Design review of a minibinder against ammonia monooxygenase

This site on bacterial ammonia monooxygenase poses a mixed chemical problem. An exposed strand offers backbone hydrogen bonds, while the surface beside it interleaves hydrophobic side chains with polar and charged ones. A binder has to cover the first kind while compensating the others for any water it displaces.

Target sequence: MTKIKLVSGTRGIYSFFCPGCGKYHTINTKDEGYKQPIWGFNGDVDKPTFTPSLAVLSVTNIANEYREMRCHSFIRDGKIQYLSDCDHALAGQTIDMIDE

Starting minibinder, 81 residues: MREVRVRSYATDDVSVFLYTFGDDEAWVTVSPRPDPDDPGPPFQYEADVRRDEDGTLTVAMRAVSDNVRRALESLGLRVLD

Backbone model:
Amino acid sequence: MTKIKLVSGTRGIYSFFCPGCGKYHTINTKDEGYKQPIWGFNGDVDKPTFTPSLAVLSVTNIANEYREMRCHSFIRDGKIQYLSDCDHALAGQTIDMIDE
Amino acid sequence: MREVRVRSYATDDVSVFLYTFGDDEAWVTVSPRPDPDDPGPPFQYEADVRRDEDGTLTVAMRAVSDNVRRALESLGLRVLD
Repeated sequence: MTKIKLVSGTRGIYSFFCPGCGKYHTINTKDEGYKQPIWGFNGDVDKPTFTPSLAVLSVTNIANEYREMRCHSFIRDGKIQYLSDCDHALAGQTIDMIDE
Repeated sequence: MREVRVRSYATDDVSVFLYTFGDDEAWVTVSPRPDPDDPGPPFQYEADVRRDEDGTLTVAMRAVSDNVRRALESLGLRVLD
């Protein structure tokens, strides 16, 4: 089953659902002309591997209070391996990616 | 089929992407330009976008540089800091 989805209009930006954060993340795999970070990608949308790790620093504003959350993971062979420095309940766990 | 749509704006230092998924979900990412001499591990910032009562799309991001603020505003976002 497909685990990641190409963002419409891009050549290499993929989206996937992150159960640790409860929201989608995106990851870029090609030079889109914007001088942004580029992850290596094995080309397999059913069992994706991205290199190196993905670090996402999320900011939310709830009731005028900023909250920062780190989500740091390896995505390998269709699994998310959360590192221990994640700010969510799945830190240190490895899970199968959610089907798209 | 539901799809994520994107609008983008780039400066010399950053790329900013506004993603929408249906009518209800929107978020931004801010992708700093890697230092070509010492790029370090890649990372990105994400922030949720909300629609205010007047219909304006608003993002809250801490410590936003002028460059990033201009990029977000060019995509039509109001920036709360």

Every structure and outcome here reflects how a prediction model sees the interface, and none comes from an experiment. Each mutant is made from the working design, the best so far, and compared with it. All substitutions are in the binder.

The first mutant is F17→V/R33→E/E46→V. F17 rests against target Y34 and Q36, and R33 lies against the like-charged target K35. E46, on the fourth strand, forms a salt bridge with target K23 and a hydrogen bond with target H25. Swapping in all three is predicted to leave an about equally good binder, so the starting design stays. V17 keeps its neighbours, E33 has no steady partner, and V46 retains its backbone pairing but loses both polar side-chain contacts. Gains and losses may offset each other.

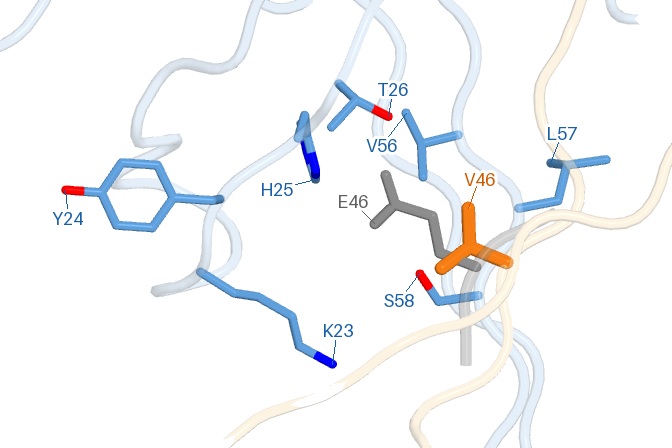
E46→V is shown with the old side chain in gray, the new one in orange, and target residues including K23, H25 and V56 in blue. Here and below, any dashes link polar atoms that lie close in one sampled model; some don't hold up in repeat predictions, and the text doesn't count them.

Consider L80→V, near the C terminus, where leucine makes a backbone hydrogen bond to target Y66. It leaves predicted binding much the same and is not kept. Valine has no lasting target contact, but the backbone of binder R62 now bonds to that tyrosine, which may compensate.

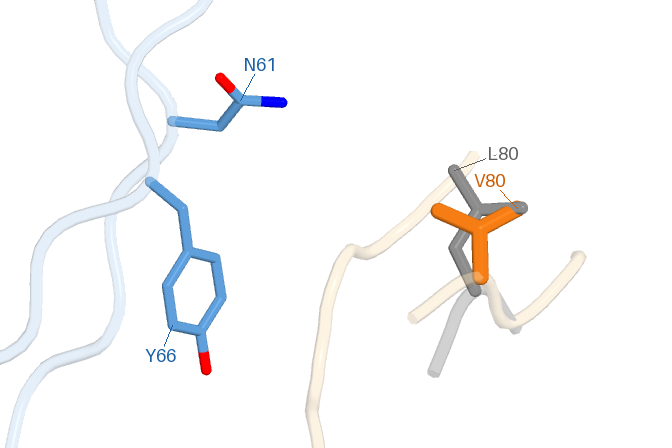
L80→V is shown beside target N61 and Y66.

E46→Q replaces the glutamate that reaches target K23 and H25 with a neutral amide of the same length. This mutant's predicted affinity is higher, and it becomes the working design. Glutamine gives up the salt bridge but adds a hydrogen bond to the backbone of target Y24, while keeping the bond to target H25 and the backbone pairing with target L57 and V59. An amide can donate as well as accept hydrogen bonds, and it probably costs less to desolvate here than a carboxylate.

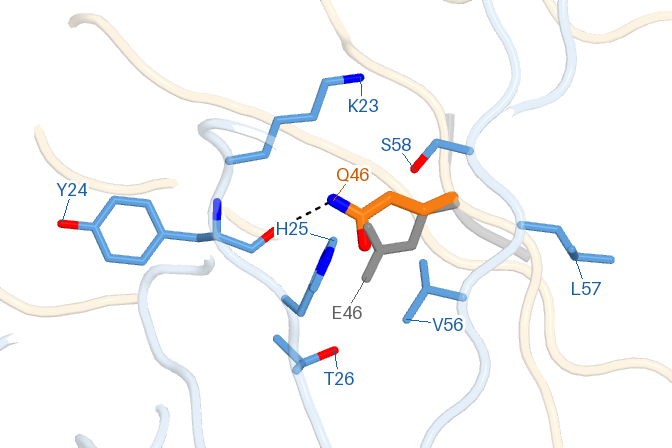
E46→Q is shown among target K23, Y24, H25 and V56.

Y45→R alters the adjacent strand position, where tyrosine leans on target L57. Swapping in arginine is expected to leave binding about as strong, so tyrosine stays. Arginine keeps that contact and adds a hydrogen bond to target Y66 and a salt bridge with target E68. Binder Q44, however, loses its bond to the backbone of target T26, which may offset the gain.

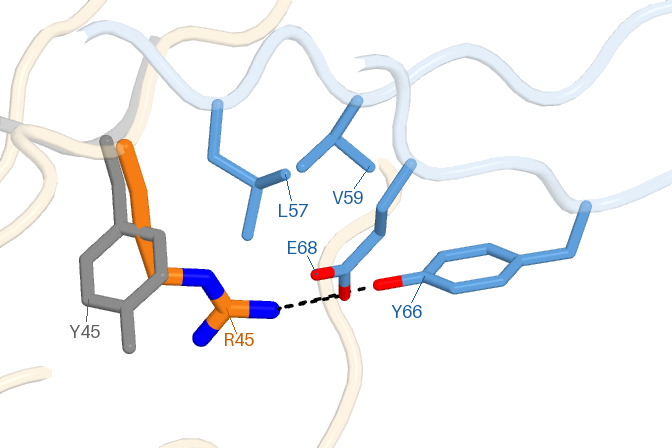
Y45→R is shown with target L57, V59, Y66 and E68.

Take Q44→K, on the same strand. Glutamine bonds to the backbone of target T26, and its main chain pairs with target A55 and L57. The substitution makes no real difference to modelled binding and is dropped. Lysine preserves those bonds, adds one to the side chain of target T26 and meets target W39. The cost of desolvating its charge may cancel these additions.

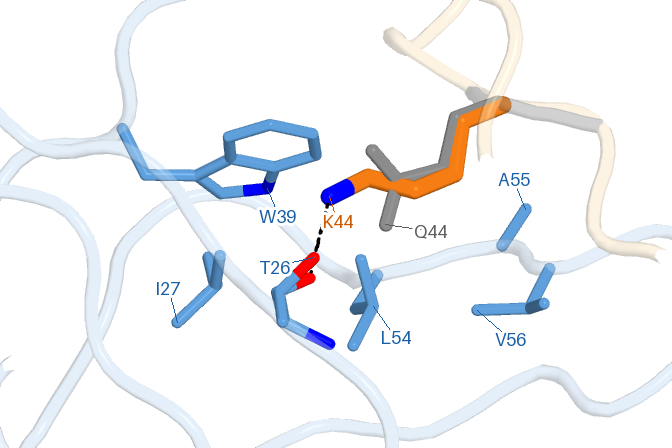
Q44→K is shown near target T26, W39 and A55.

R2→K falls in the N-terminal loop, where arginine bonds through its backbone to target K5. Computed affinity appears unchanged, and arginine is retained. Lysine makes the same bond, as is reasonable for a contact that uses the binder's main chain.

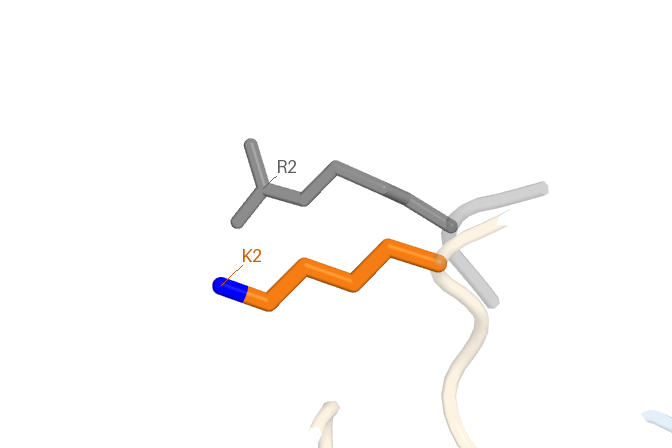
R2→K is shown with no target residue near enough to draw.

D13→N removes the charge from a loop residue with no persistent target contact. With asparagine swapped in, the binder is predicted to be about as good, and the working design stands. Asparagine also finds no steady partner, suggesting that this charge matters little.

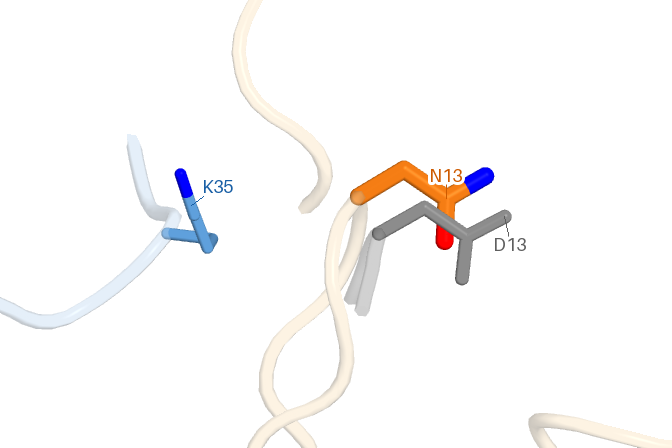
D13→N is shown near target K35.

Now consider F17→R, which replaces the second-strand ring lying against target Y34 and Q36. It helps predicted binding and is carried forward alongside Q46. Arginine rests on target I13 and hydrogen bonds to target Q36, although binder S15 loses a bond to the target backbone. A long aliphatic stem with a polar tip plausibly suits this boundary between hydrophobic and polar surface.

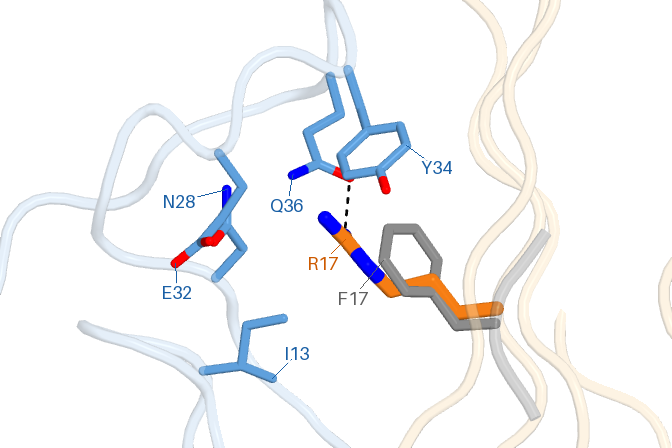
F17→R is shown among target I13, E32, Y34 and Q36.

Y19→T shortens a second-strand tyrosine that covers target V7, I13 and T26 and hydrogen bonds to the last. The mutant's modelled affinity is far lower than the working design's, and it is discarded. Threonine only grazes target T26, and binder E3 and V4 lose their bonds to target S8. The ring probably fills a space that threonine cannot span, and it may also steady the binder's N terminus.

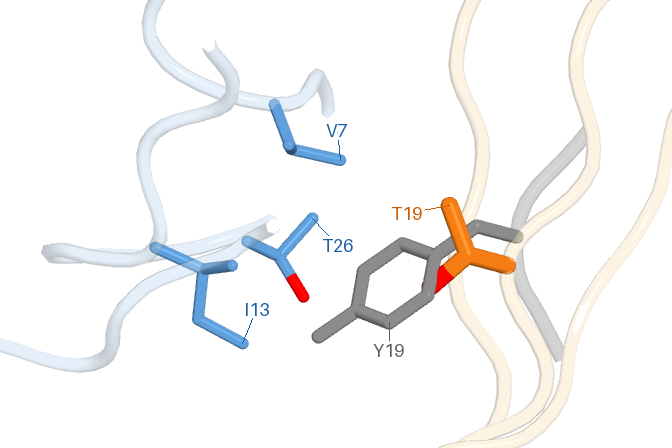
Y19→T is shown with target V7, I13 and T26.

P32→Y/P42→Y/Q44→Y introduces three tyrosines. P32 only brushes target P37, the loop residue P42 nestles against target P37, W39 and P52, and Q44 bonds to target T26, A55 and L57. Swapping them in is predicted to give a much weaker binder, so none is kept. Y32 remains marginal, Y42 adds contact with target I38 and a backbone bond to target A55, and Y44 reaches target L54 and V56. Binder E3 and W27 lose some packing, but the contacts do not explain so large a drop. Strain from added bulk or lost proline rigidity is possible.

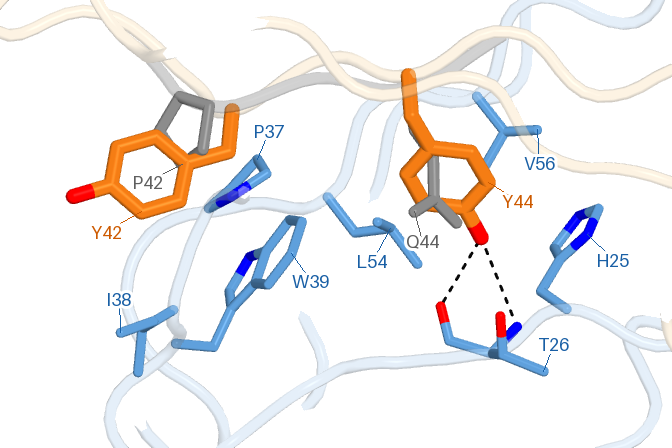
Q44→Y and P42→Y are shown with target T26, P37, I38, W39, L54 and V56.

Turn to S8→E/A10→G/F43→R. Binder S8 and A10, on the first strand, both touch target Y34, while the loop residue F43 lies over target A55 and L57. The combination badly hurts predicted binding and is set aside. E8 keeps its contact, but G10 and R43 scarcely reach their partners, and binder Y19 loses its hydrogen bond to target T26. Lost hydrophobic cover and a strand loosened by glycine are plausible causes, though neither is isolated.

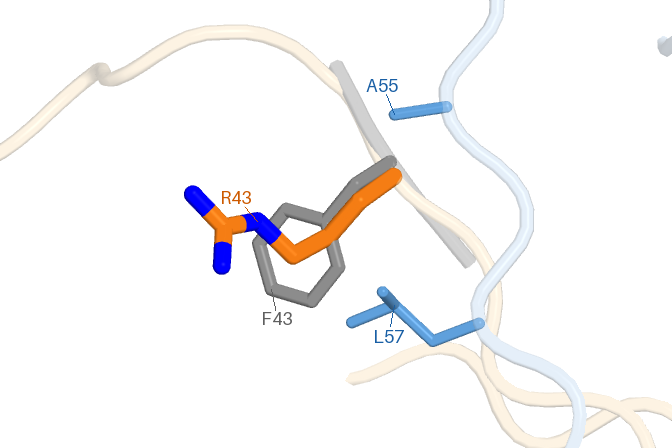
F43→R is shown beside target A55 and L57.

R33→K exchanges one cation for another in the loop, where arginine presses against the positive target K35. Predicted affinity seems about the same, so the substitution is not adopted. Lysine still touches that residue, and although the charges are no longer so close, any relief appears too small to matter.

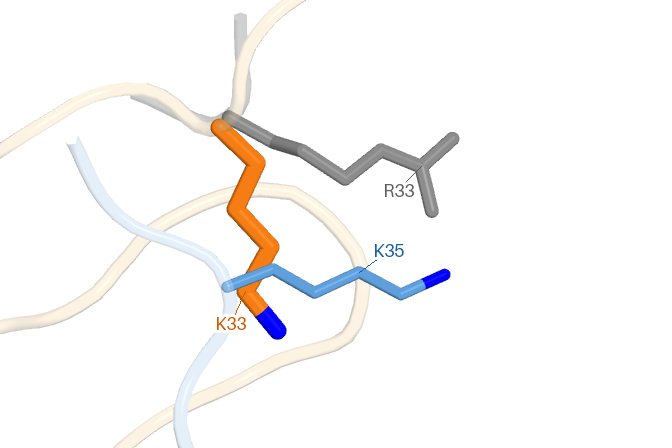
R33→K is shown next to target K35.

F21→L/E25→T/R33→F alters the same arginine beside target K35, along with two strand residues that rest on target Y24. Swapping in this set is expected to make a stronger binder, and all three enter the working design. L21 maintains its contact, T25 largely withdraws, and F33 lies along target K35 and Q36. Removing the charge repulsion may help, but the benefit cannot be assigned to any one substitution.

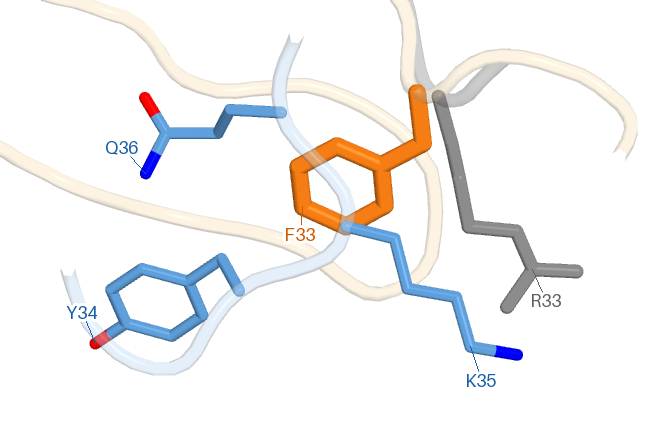
R33→F is shown with target Y34, K35 and Q36.

Next is R62→P, in a loop where arginine leans against target Y66. It does not appreciably change computed binding and is left out. Proline touches the same tyrosine, while binder A60 loses contact with target N61. This edge apparently has no particular need for arginine.

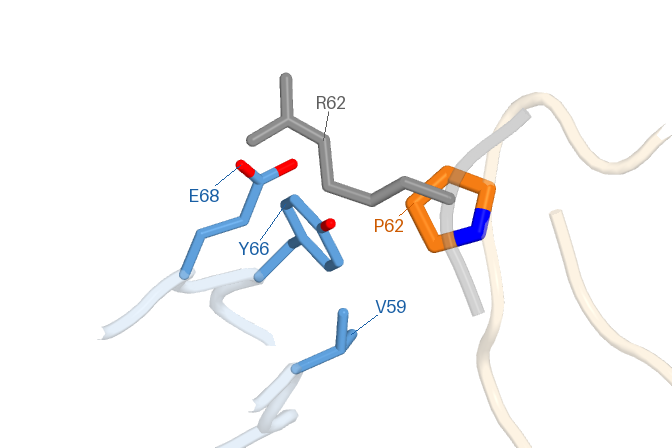
R62→P is shown near target V59, Y66 and E68.

Q46→N trims one methylene from the amide that bonds to target H25 and the backbone of target Y24. Against the working design, predicted affinity is lower, so glutamine stays. Asparagine holds the backbone bonds and the contact with target V56, but loses the bond to the histidine. Glutamine's extra reach probably lets it satisfy both polar partners at once.

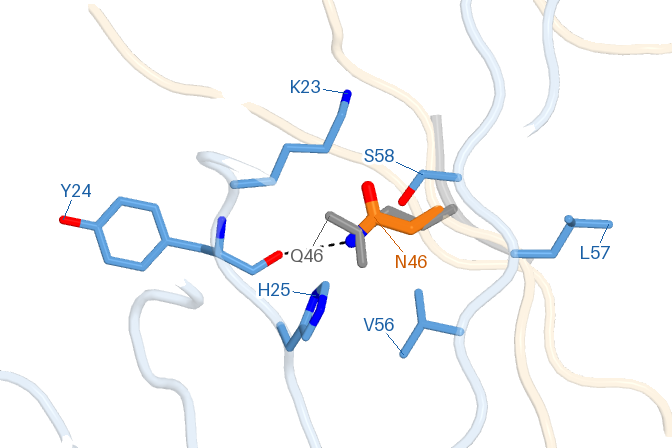
Q46→N is shown among target Y24, H25 and V56.

F33→S removes the ring lying along target K35 and Q36. Swapping in serine is predicted to leave a comparable binder, and phenylalanine remains. Serine touches only target K35. The ring thus seems dispensable, so the earlier gain more likely comes from losing arginine, from the substitutions at binder positions 21 and 25, or from both.

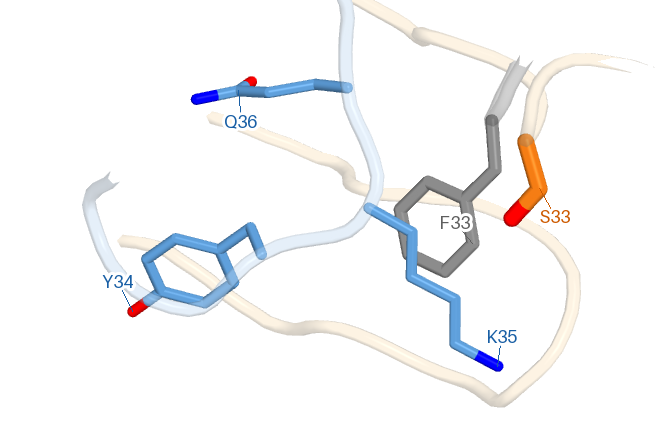
F33→S is shown beside target Y34, K35 and Q36.

Consider S15→I, on the binder's second strand, where serine touches and hydrogen bonds to target Q36. It improves modelled binding and joins the working design. Isoleucine forfeits the hydrogen bond but lies against both target Y34 and Q36. Covering the aromatic ring is probably worth more than a polar bond that water can replace, and a β-branched residue also suits a strand.

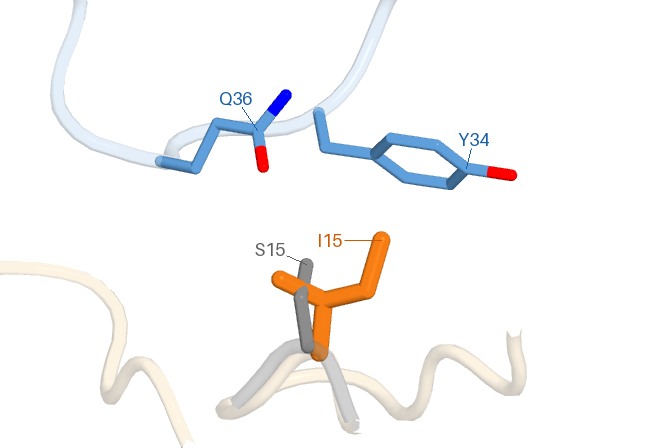
S15→I is shown with target Y34 and Q36.

Y45→R recurs in this newer background, with tyrosine still resting on target L57. The mutant's computed affinity is again about the same, and tyrosine is kept. Arginine retains the contact and forms a salt bridge with target E68, while binder A47 meets target V59. That ion pair seems to bring little net benefit in either background.

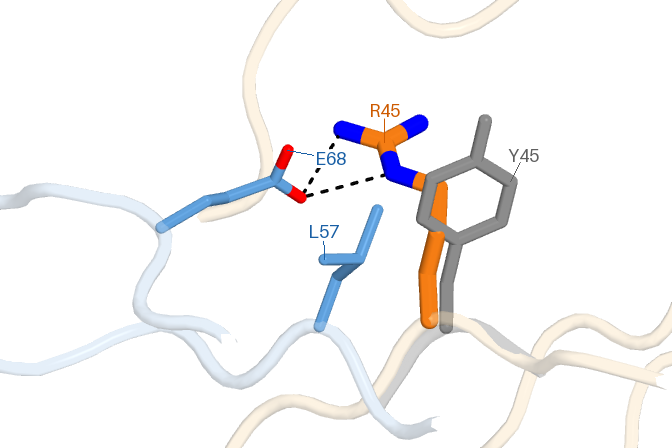
Y45→R is shown beside target L57 and E68.

The best design overall carries S15→I/F17→R/F21→L/E25→T/R33→F/E46→Q. It is predicted to bind far better than the starting design, and its interface is modelled with confidence.

Final sequence: MREVRVRSYATDDVIVRLYTLGDDTAWVTVSPFPDPDDPGPPFQYQADVRRDEDGTLTVAMRAVSDNVRRALESLGLRVLD

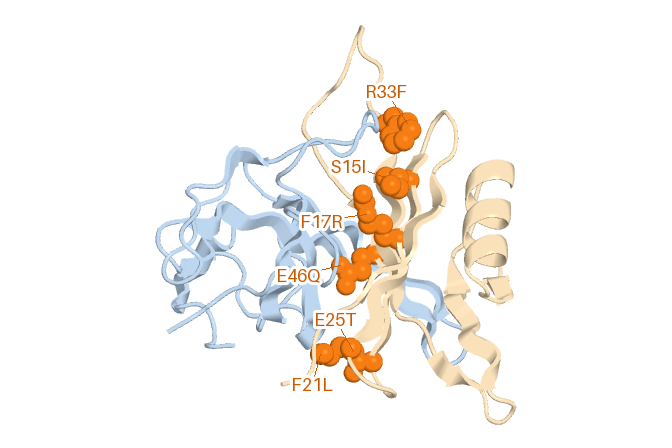
The whole final complex is shown with the target in pale blue, the binder in pale orange, and side chains that differ from the start as orange spheres.

The predictions favor a binder whose backbone at positions 44 and 46 pairs with target A55, L57 and V59. Position 46 does best with glutamine, a neutral amide long enough to reach both target H25 and the backbone of target Y24. On the second strand, they favor a branched hydrophobe at 15 against target Y34, and tyrosine at 19 over target V7, I13 and T26. Between these, arginine at 17 spans target I13 and Q36 and, in the final model, forms a salt bridge with target E32.

Binder positions 2, 13, 33, 45, 62 and 80 tolerate the single substitutions tried, as does 44 with lysine, and an added salt bridge to target E68 brings no evident predicted gain. Binder A10, P42 and F43 are worth preserving for their nonpolar contacts, although the evidence comes only from combined mutants. The predictions argue against shortening the side chains at 19 or 46 and, more tentatively, against crowding tyrosines into 32, 42 and 44 or trading the hydrophobic cover at 10 and 43 for glycine and charge.